Target, a RelE/ParE family toxin from Verrucomicrobiota: MDRRLVWTEKASGDIEATVRYIARRDPGAAARMGLGIYDRAQILLTQPEAGTILDEQRDGGWRKLIFRRWKIVYAIRGDAVIVGRVWPAAMGEADMQTPL
Starting binder, a nanobody: QVQLQESGGGLVQAGGSLRLSCAASRSLSDFASFNWYRQPPGMQRELVATIFRGGIAIYADSVKGRFTISRDRARNTVYLQMNSLKPEDTGVYYCNALYYIRSLGIYESYWGQGTQVTVSS

Folding the sequences together gives this model.
Amino acid sequence: MDRRLVWTEKASGDIEATVRYIARRDPGAAARMGLGIYDRAQILLTQPEAGTILDEQRDGGWRKLIFRRWKIVYAIRGDAVIVGRVWPAAMGEADMQTPL
Amino acid sequence: QVQLQESGGGLVQAGGSLRLSCAASRSLSDFASFNWYRQPPGMQRELVATIFRGGIAIYADSVKGRFTISRDRARNTVYLQMNSLKPEDTGVYYCNALYYIRSLGIYESYWGQGTQVTVSS
Repeated sequence: MDRRLVWTEKASGDIEATVRYIARRDPGAAARMGLGIYDRAQILLTQPEAGTILDEQRDGGWRKLIFRRWKIVYAIRGDAVIVGRVWPAAMGEADMQTPL
Repeated sequence: QVQLQESGGGLVQAGGSLRLSCAASRSLSDFASFNWYRQPPGMQRELVATIFRGGIAIYADSVKGRFTISRDRARNTVYLQMNSLKPEDTGVYYCNALYYIRSLGIYESYWGQGTQVTVSS
């Protein structure tokens, strides 16, 4: 399947902001997290339903794919998998009501 | 159309250095990140370095301390300085970047053609 993995502005910003925050204390951990999130998201190109459905009200529902202490929050739209947020798992649900 | 063009690969002896370049056809400010991947012979492509739009750089453990990713905004070019090269650094190196598609409000991934790096023992 020729799926595309794309990232919203929020998702891209989530990764950089988190990497920057962690790197102040532990640059190695920040690097492993940032690179790991990119690597983990790649499975969605072949397994777009690998994540579980987020408890959301919207049609077509968002899904989450867990990586360590992080949620990769994404939706399937046609030939694209759209990563909408990258969120710490312990913070509760991401606000995906208005992804754009 | 976004284009990424790598250069600077070649044959080098172990312990040597190379600097790879990735020239972008768009302003670097329109990308969320630039990434260097490598594909060793017969192996899967692996991410080795990323620089984010905000300037922070991160590295895989296997190259940390030896590789440095940097950018020159004026030349729309991203570099990978590779020092203390080892035979296991041999592979095809790819520039990858997330470019903003304004009409869609998303970032999409673009790849260069790759440049061969061969480190002889």

Residues are numbered sequentially along each chain, not by an antibody scheme. All structures and binding effects here are modelled in silico; none is measured.

The site on the target combines a strand (R4 to W7) with two helical stretches, one running through E9, S12, I15, E16, V19 and R20, the other through A31, R32, G34, L35 and Y38. It is largely greasy, with charges around it. In the starting binder, CDR2 lies on the helices: F52 meets I15, E16 and V19, I56 meets V19 and R20, and I58 meets A31, G34 and L35. CDR3 covers the strand and nearby helix through L98, Y100, I106, Y107 and E108, with E108 forming a salt bridge to target R4. S33 in CDR1 hydrogen-bonds to target Y38, and framework D61 pairs with target R32.

## Mutant 1: position 98

L98, in CDR3, rests against target W7 and Y38. Is this binder a worse binder after the substitution L to Q at position 98 than the running best, here the starting design?

Prediction: Yes, it binds far worse, and L98 stays. The model gives no trustworthy placement for Q98, so its contacts can't be read. A likely reason is that a polar amide suits the greasy surface of W7 and Y38 less well than leucine does.

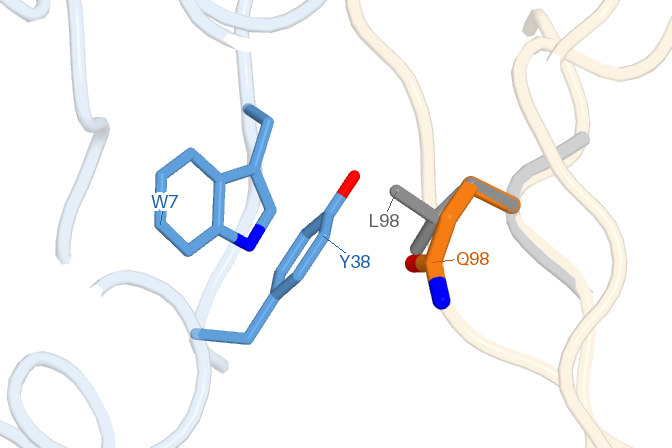
L to Q at position 98, with the old side chain in gray, the new one in orange and target residues W7 and Y38 in blue. These views use one predicted model apiece and draw its polar contacts as dashes; some don't hold up in repeat predictions, and the text doesn't count them.

## Mutant 2: position 54

G54, in CDR2, has no side chain; its backbone hydrogen-bonds to target E16 and R20. Could you tell me whether the substitution G to Y at position 54 loses or gains affinity relative to the running best?

Prediction: It loses affinity, and G54 stays. Y54 keeps the backbone bond to E16 and lays its ring against that residue, but the bond to R20 is gone. The added bulk probably disturbs a close backbone approach.

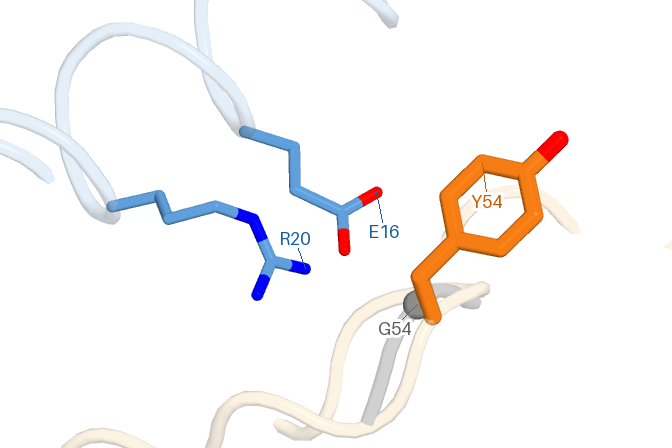
G to Y at position 54, drawn with target residues E16 and R20.

## Mutant 3: position 107

Y107, in CDR3, bonds backbone to backbone with target W7, while its side chain touches W7, E9 and S12. True or false: Y to I at position 107 makes the binder a weaker binder of the target?

Prediction: True, it becomes weaker, and Y107 stays. I107 keeps the backbone bond and touches W7, T8 and E9, but not S12. Elsewhere, S33 loses its bond to Y38, G54 its bond to R20, and L98 its contact with W7. Isoleucine lacks tyrosine's ring and hydroxyl, which may be what this partly polar patch misses.

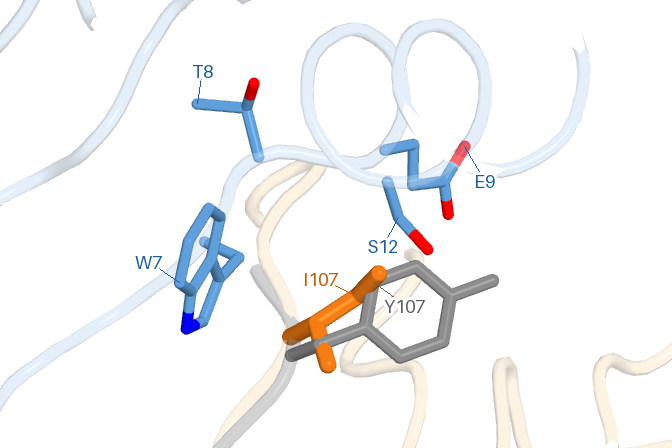
Y to I at position 107, drawn with target residues W7, T8, E9 and S12.

## Mutant 4: position 58

I58, in CDR2, lies against target A31, G34 and L35. Evaluate how the substitution I to V at position 58 affects this binder compared with the running best.

Prediction: It probably outperforms the reference, so V58 is carried forward. V58 still touches A31 and L35 but no longer G34. The slightly smaller side chain may simply fit better against this helix; the contact list alone doesn't explain the gain.

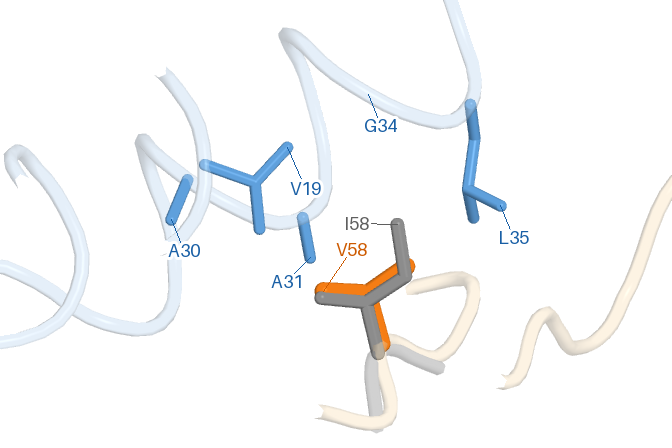
I to V at position 58, drawn with target residues V19, A30, A31, G34 and L35.

## Mutant 5: position 56

I56, in CDR2, touches target V19 and R20. With V58 now in the running best, does I to V at position 56 reduce the binder's affinity for the target?

Prediction: Yes, it reduces it by a large margin, and I56 stays. V56 reaches R20 but not V19. Valine is shorter than isoleucine, so the loss of greasy contact with V19 is a plausible cause.

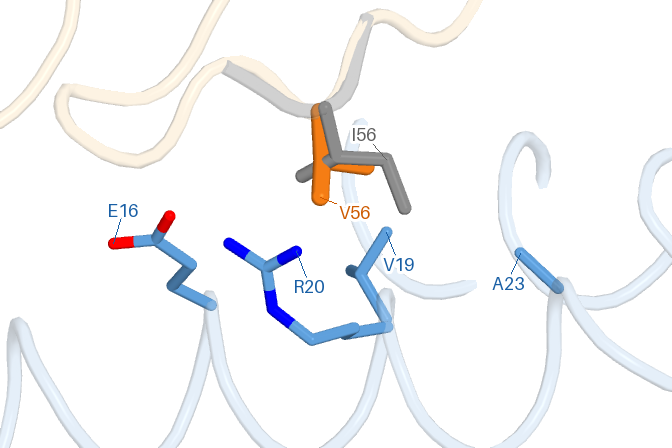
I to V at position 56, drawn with target residues E16, V19, R20 and A23.

## Mutant 6: position 98 again

L98 still covers target W7 and Y38. This substitution keeps the side chain greasy and equal in size, changing only its branching. If L to I were made at position 98, would predicted binding to the target suffer?

Prediction: Yes, binding would suffer badly, and L98 stays. I98 has no reliable modelled placement. Since a side chain of equal greasiness also fails, shape probably matters here as well as polarity.

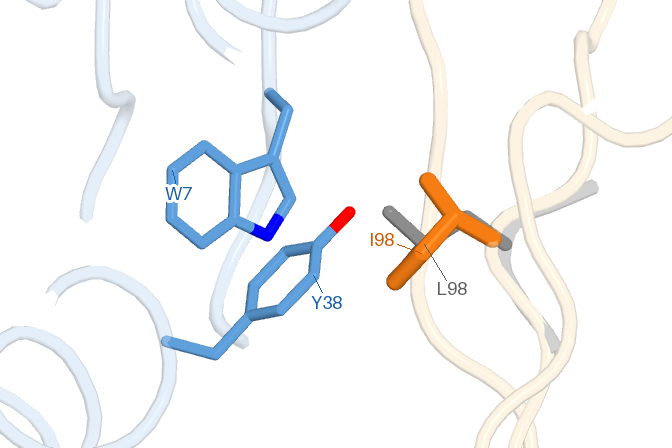
L to I at position 98, drawn with target residues W7 and Y38.

## Mutant 7: position 54 again

In the running best, which carries V58, the backbone of G54 hydrogen-bonds to target E16 alone. Is this binder a worse binder after G to Y at position 54 than the running best is?

Prediction: Yes, it binds far worse, and G54 stays. This time the model can't place Y54 with confidence. The result agrees with the earlier test of the same substitution, and crowding by the large ring remains the likely reason.

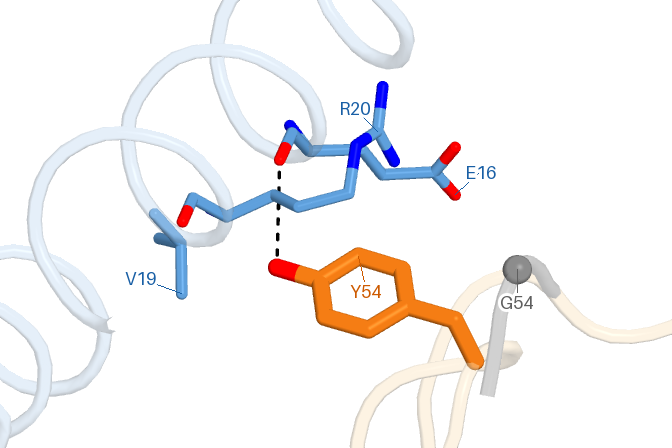
G to Y at position 54, made alongside V58 and drawn with target residues E16, V19 and R20.

## Mutant 8: position 33

S33, in CDR1, hydrogen-bonds to target Y38. Does the S to M mutant at position 33 lose or gain affinity relative to the running best?

Prediction: Neither gain nor loss to speak of, so S33 stays. M33 swaps the hydrogen bond for greasy contact with Y38. Binder N96 gains a hydrogen bond to Y38, while Y100 loses its contact with E9. These changes may roughly cancel out.

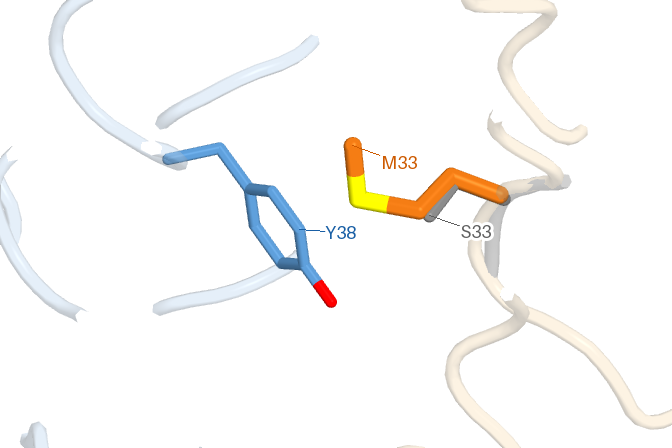
S to M at position 33, drawn with target residue Y38.

## Mutant 9: position 107 again

Y107 has its backbone bond to target W7 and side-chain contacts with W7, E9 and S12. True or false: Y to G at position 107, which removes the side chain, makes the binder a weaker binder of the target?

Prediction: True, it becomes far weaker, and Y107 stays. G107 keeps only the backbone bond. Binder R53 gains a salt bridge with E9, yet L98 loses Y38. The backbone bond alone evidently isn't enough in the model; the missing side-chain contact is the likely cost.

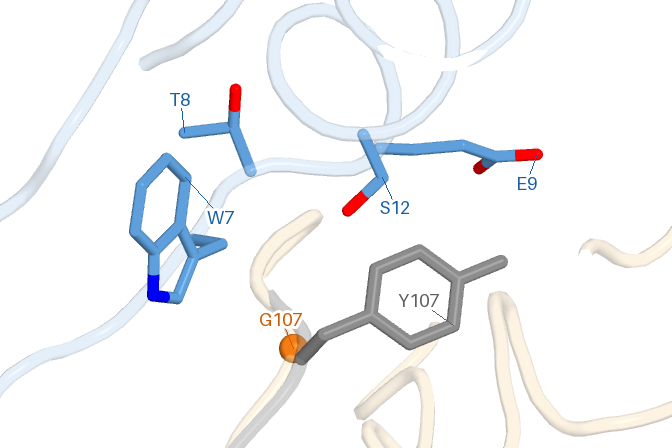
Y to G at position 107, drawn with target residues W7, T8, E9 and S12.

## Mutant 10: position 109

S109, near the end of CDR3, makes only marginal contact with target L5. Evaluate how S to L at position 109 affects this binder compared with the running best.

Prediction: It probably underperforms the reference by a wide margin, and S109 stays. L109 has no dependable placement, so the contacts don't explain the drop. One possibility is that a larger, greasy side chain is poorly accommodated here.

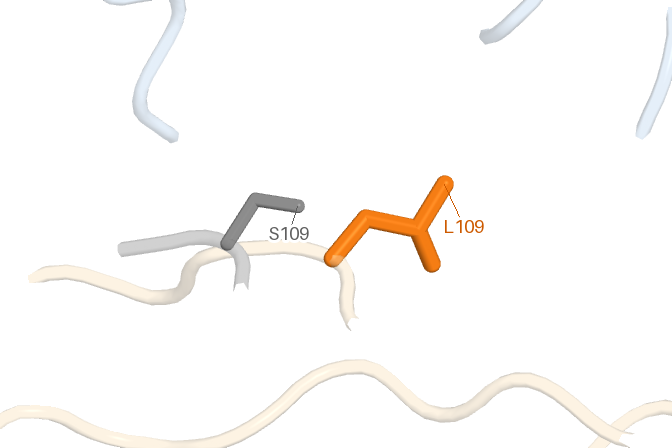
S to L at position 109, with no target residue close enough to be drawn.

## Mutant 11: position 58 again

V58 touches target A31 and L35. Does V to L at position 58 reduce the binder's affinity for the target?

Prediction: Yes, it reduces it greatly, and V58 stays. L58 touches more of the target, namely V19, A31, G34 and L35, but neighbouring I56 loses V19. The longer side chain may be displacing I56, so more contact at one position need not mean a better interface.

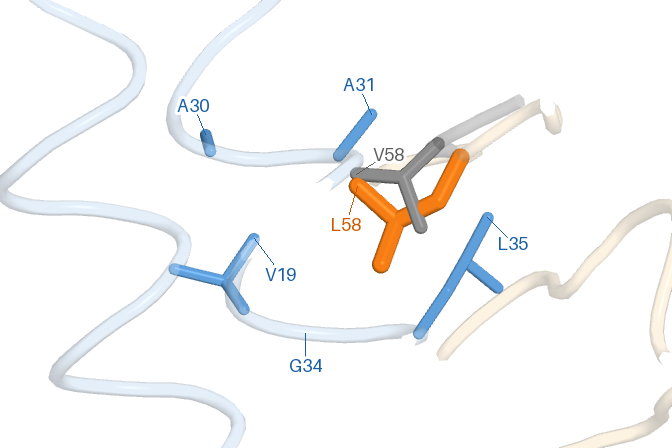
V to L at position 58, drawn with target residues V19, A30, A31, G34 and L35.

## Mutant 12: position 52

F52, in CDR2, now meets target I15, E16, V19 and Y38. If F to L were made at position 52, would predicted binding to the target suffer?

Prediction: Yes, binding would suffer severely, and F52 stays. L52 can't be placed with confidence. Leucine is greasy but has no aromatic ring, and losing that broad, flat surface is a reasonable explanation.

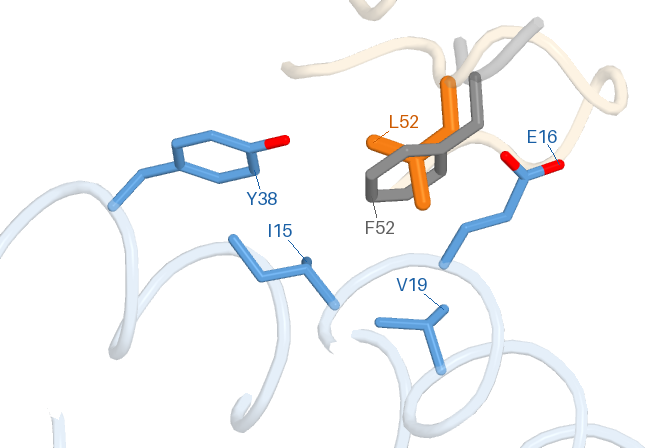
F to L at position 52, drawn with target residues I15, E16, V19 and Y38.

## Mutant 13: position 106

I106, in CDR3, touches target V6. Is this binder a worse binder after I to V at position 106 than the running best is?

Prediction: No, it binds better, so V106 joins V58 in the running best. V106 touches W7 and T8 as well as V6. The smaller side chain may allow a closer fit along the strand.

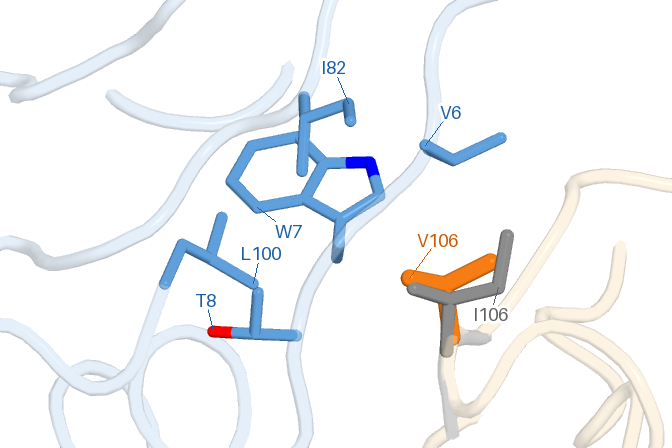
I to V at position 106, drawn with target residues V6, W7, T8, I82 and L100.

## Mutant 14: position 56 again

I56 still touches target V19 and R20, now with both V58 and V106 in place. Does I to V at position 56 lose or gain affinity relative to this running best?

Prediction: It loses affinity, and I56 stays. As before, V56 keeps R20 but not V19, which fits the idea that valine is too short here.

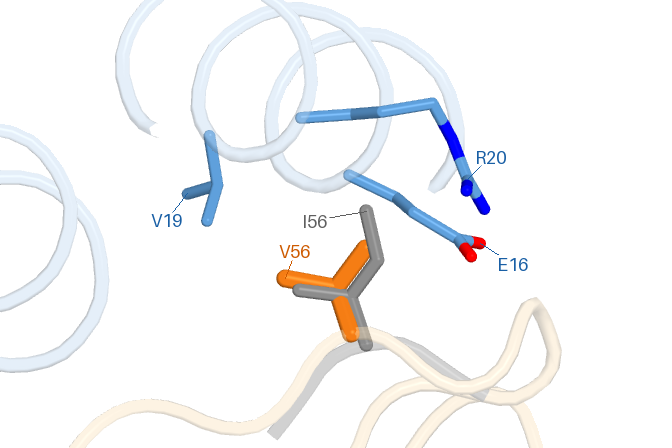
I to V at position 56, made alongside V58 and V106 and drawn with target residues E16, V19 and R20.

## Mutant 15: position 56, a larger side chain

The same I56, touching target V19 and R20, is now replaced by an aromatic residue. True or false: I to F at position 56 makes the binder a weaker binder of the target?

Prediction: True, it becomes far weaker, and I56 stays. F56 touches V19, R20 and A23, but V58 loses L35 and V106 loses T8. The ring is probably too bulky to fit without disturbing its neighbours.

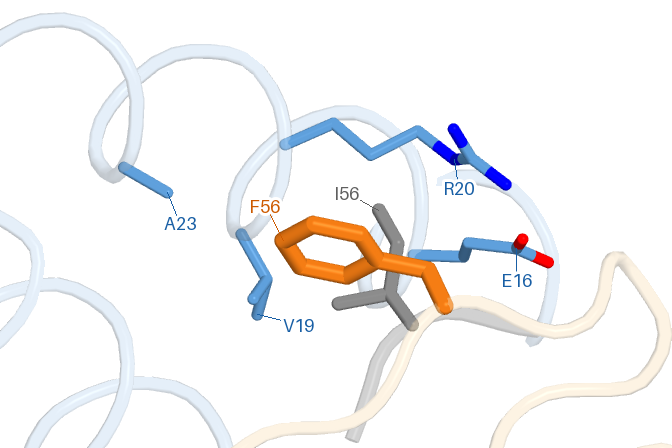
I to F at position 56, drawn with target residues E16, V19, R20 and A23.

## Mutant 16: position 52 again

F52 meets target I15, E16, V19 and Y38. Evaluate how F to Y at position 52, which keeps the ring and adds a hydroxyl, affects this binder compared with the running best.

Prediction: It probably outperforms the reference, so Y52 is carried forward. Y52 keeps I15, E16 and V19 but not Y38. The ring is preserved, and the hydroxyl may suit the more polar surroundings near E16, though no new hydrogen bond appears to confirm this.

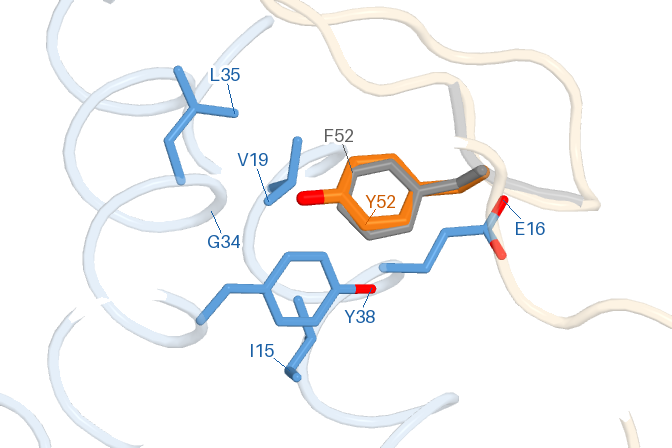
F to Y at position 52, drawn with target residues I15, E16, V19, G34, L35 and Y38.

## Mutant 17: position 53

R53, in CDR2, only grazes target E16. Does R to L at position 53 reduce the binder's affinity for the target?

Prediction: No, it leaves it about as it is, and R53 stays. L53 grazes E16 in the same way. The arginine's charge is apparently doing little here.

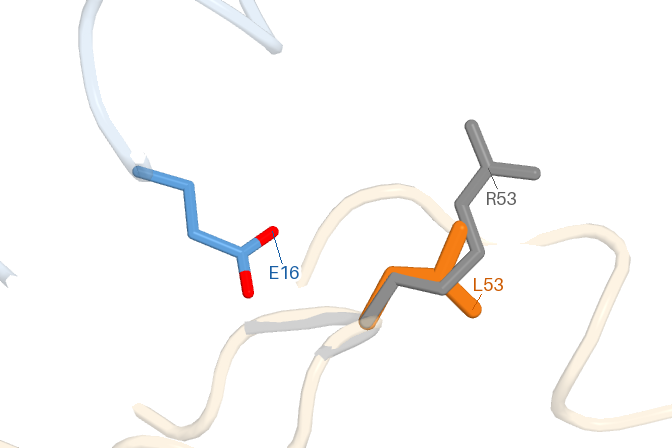
R to L at position 53, drawn with target residue E16.

## The overall best

The best design is the running best with Y52, V58 and V106, predicted to bind far better than the starting binder.

Final binder: QVQLQESGGGLVQAGGSLRLSCAASRSLSDFASFNWYRQPPGMQRELVATIYRGGIAVYADSVKGRFTISRDRARNTVYLQMNSLKPEDTGVYYCNALYYIRSLGVYESYWGQGTQVTVSS

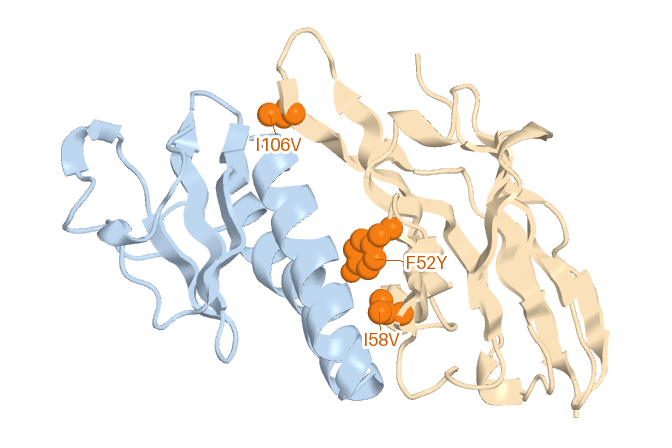
The whole final complex, with the target in pale blue, the binder in pale orange and the side chains that differ from the start as orange spheres.

## What this target wants from a binder

The predictions favor a closely fitted, mostly greasy interface. Against the helices, position 52 wants an aromatic ring, with tyrosine preferred to phenylalanine and leucine poor. Position 56 wants isoleucine: valine falls short and phenylalanine is too much. Position 58 favors compact valine over isoleucine, and leucine does badly. Position 54 is best left as glycine, whose backbone bonds to E16.

Against the strand, position 98 wants leucine facing W7 and Y38; neither glutamine nor isoleucine replaces it. Position 106 favors valine over isoleucine. Position 107 wants tyrosine, because its backbone bond to W7 persists in both weaker mutants and so can't be sufficient by itself. E108 pairs with target R4, a sensible match of charges, though no substitution tests it.

Positions 33 and 53 tolerate the single changes tried. Position 109 does not accept leucine, for reasons the contacts leave open. Above all, the predictions advise against adding bulk merely to touch more of the target: at positions 56 and 58, larger side chains gain contacts of their own while their neighbours lose theirs.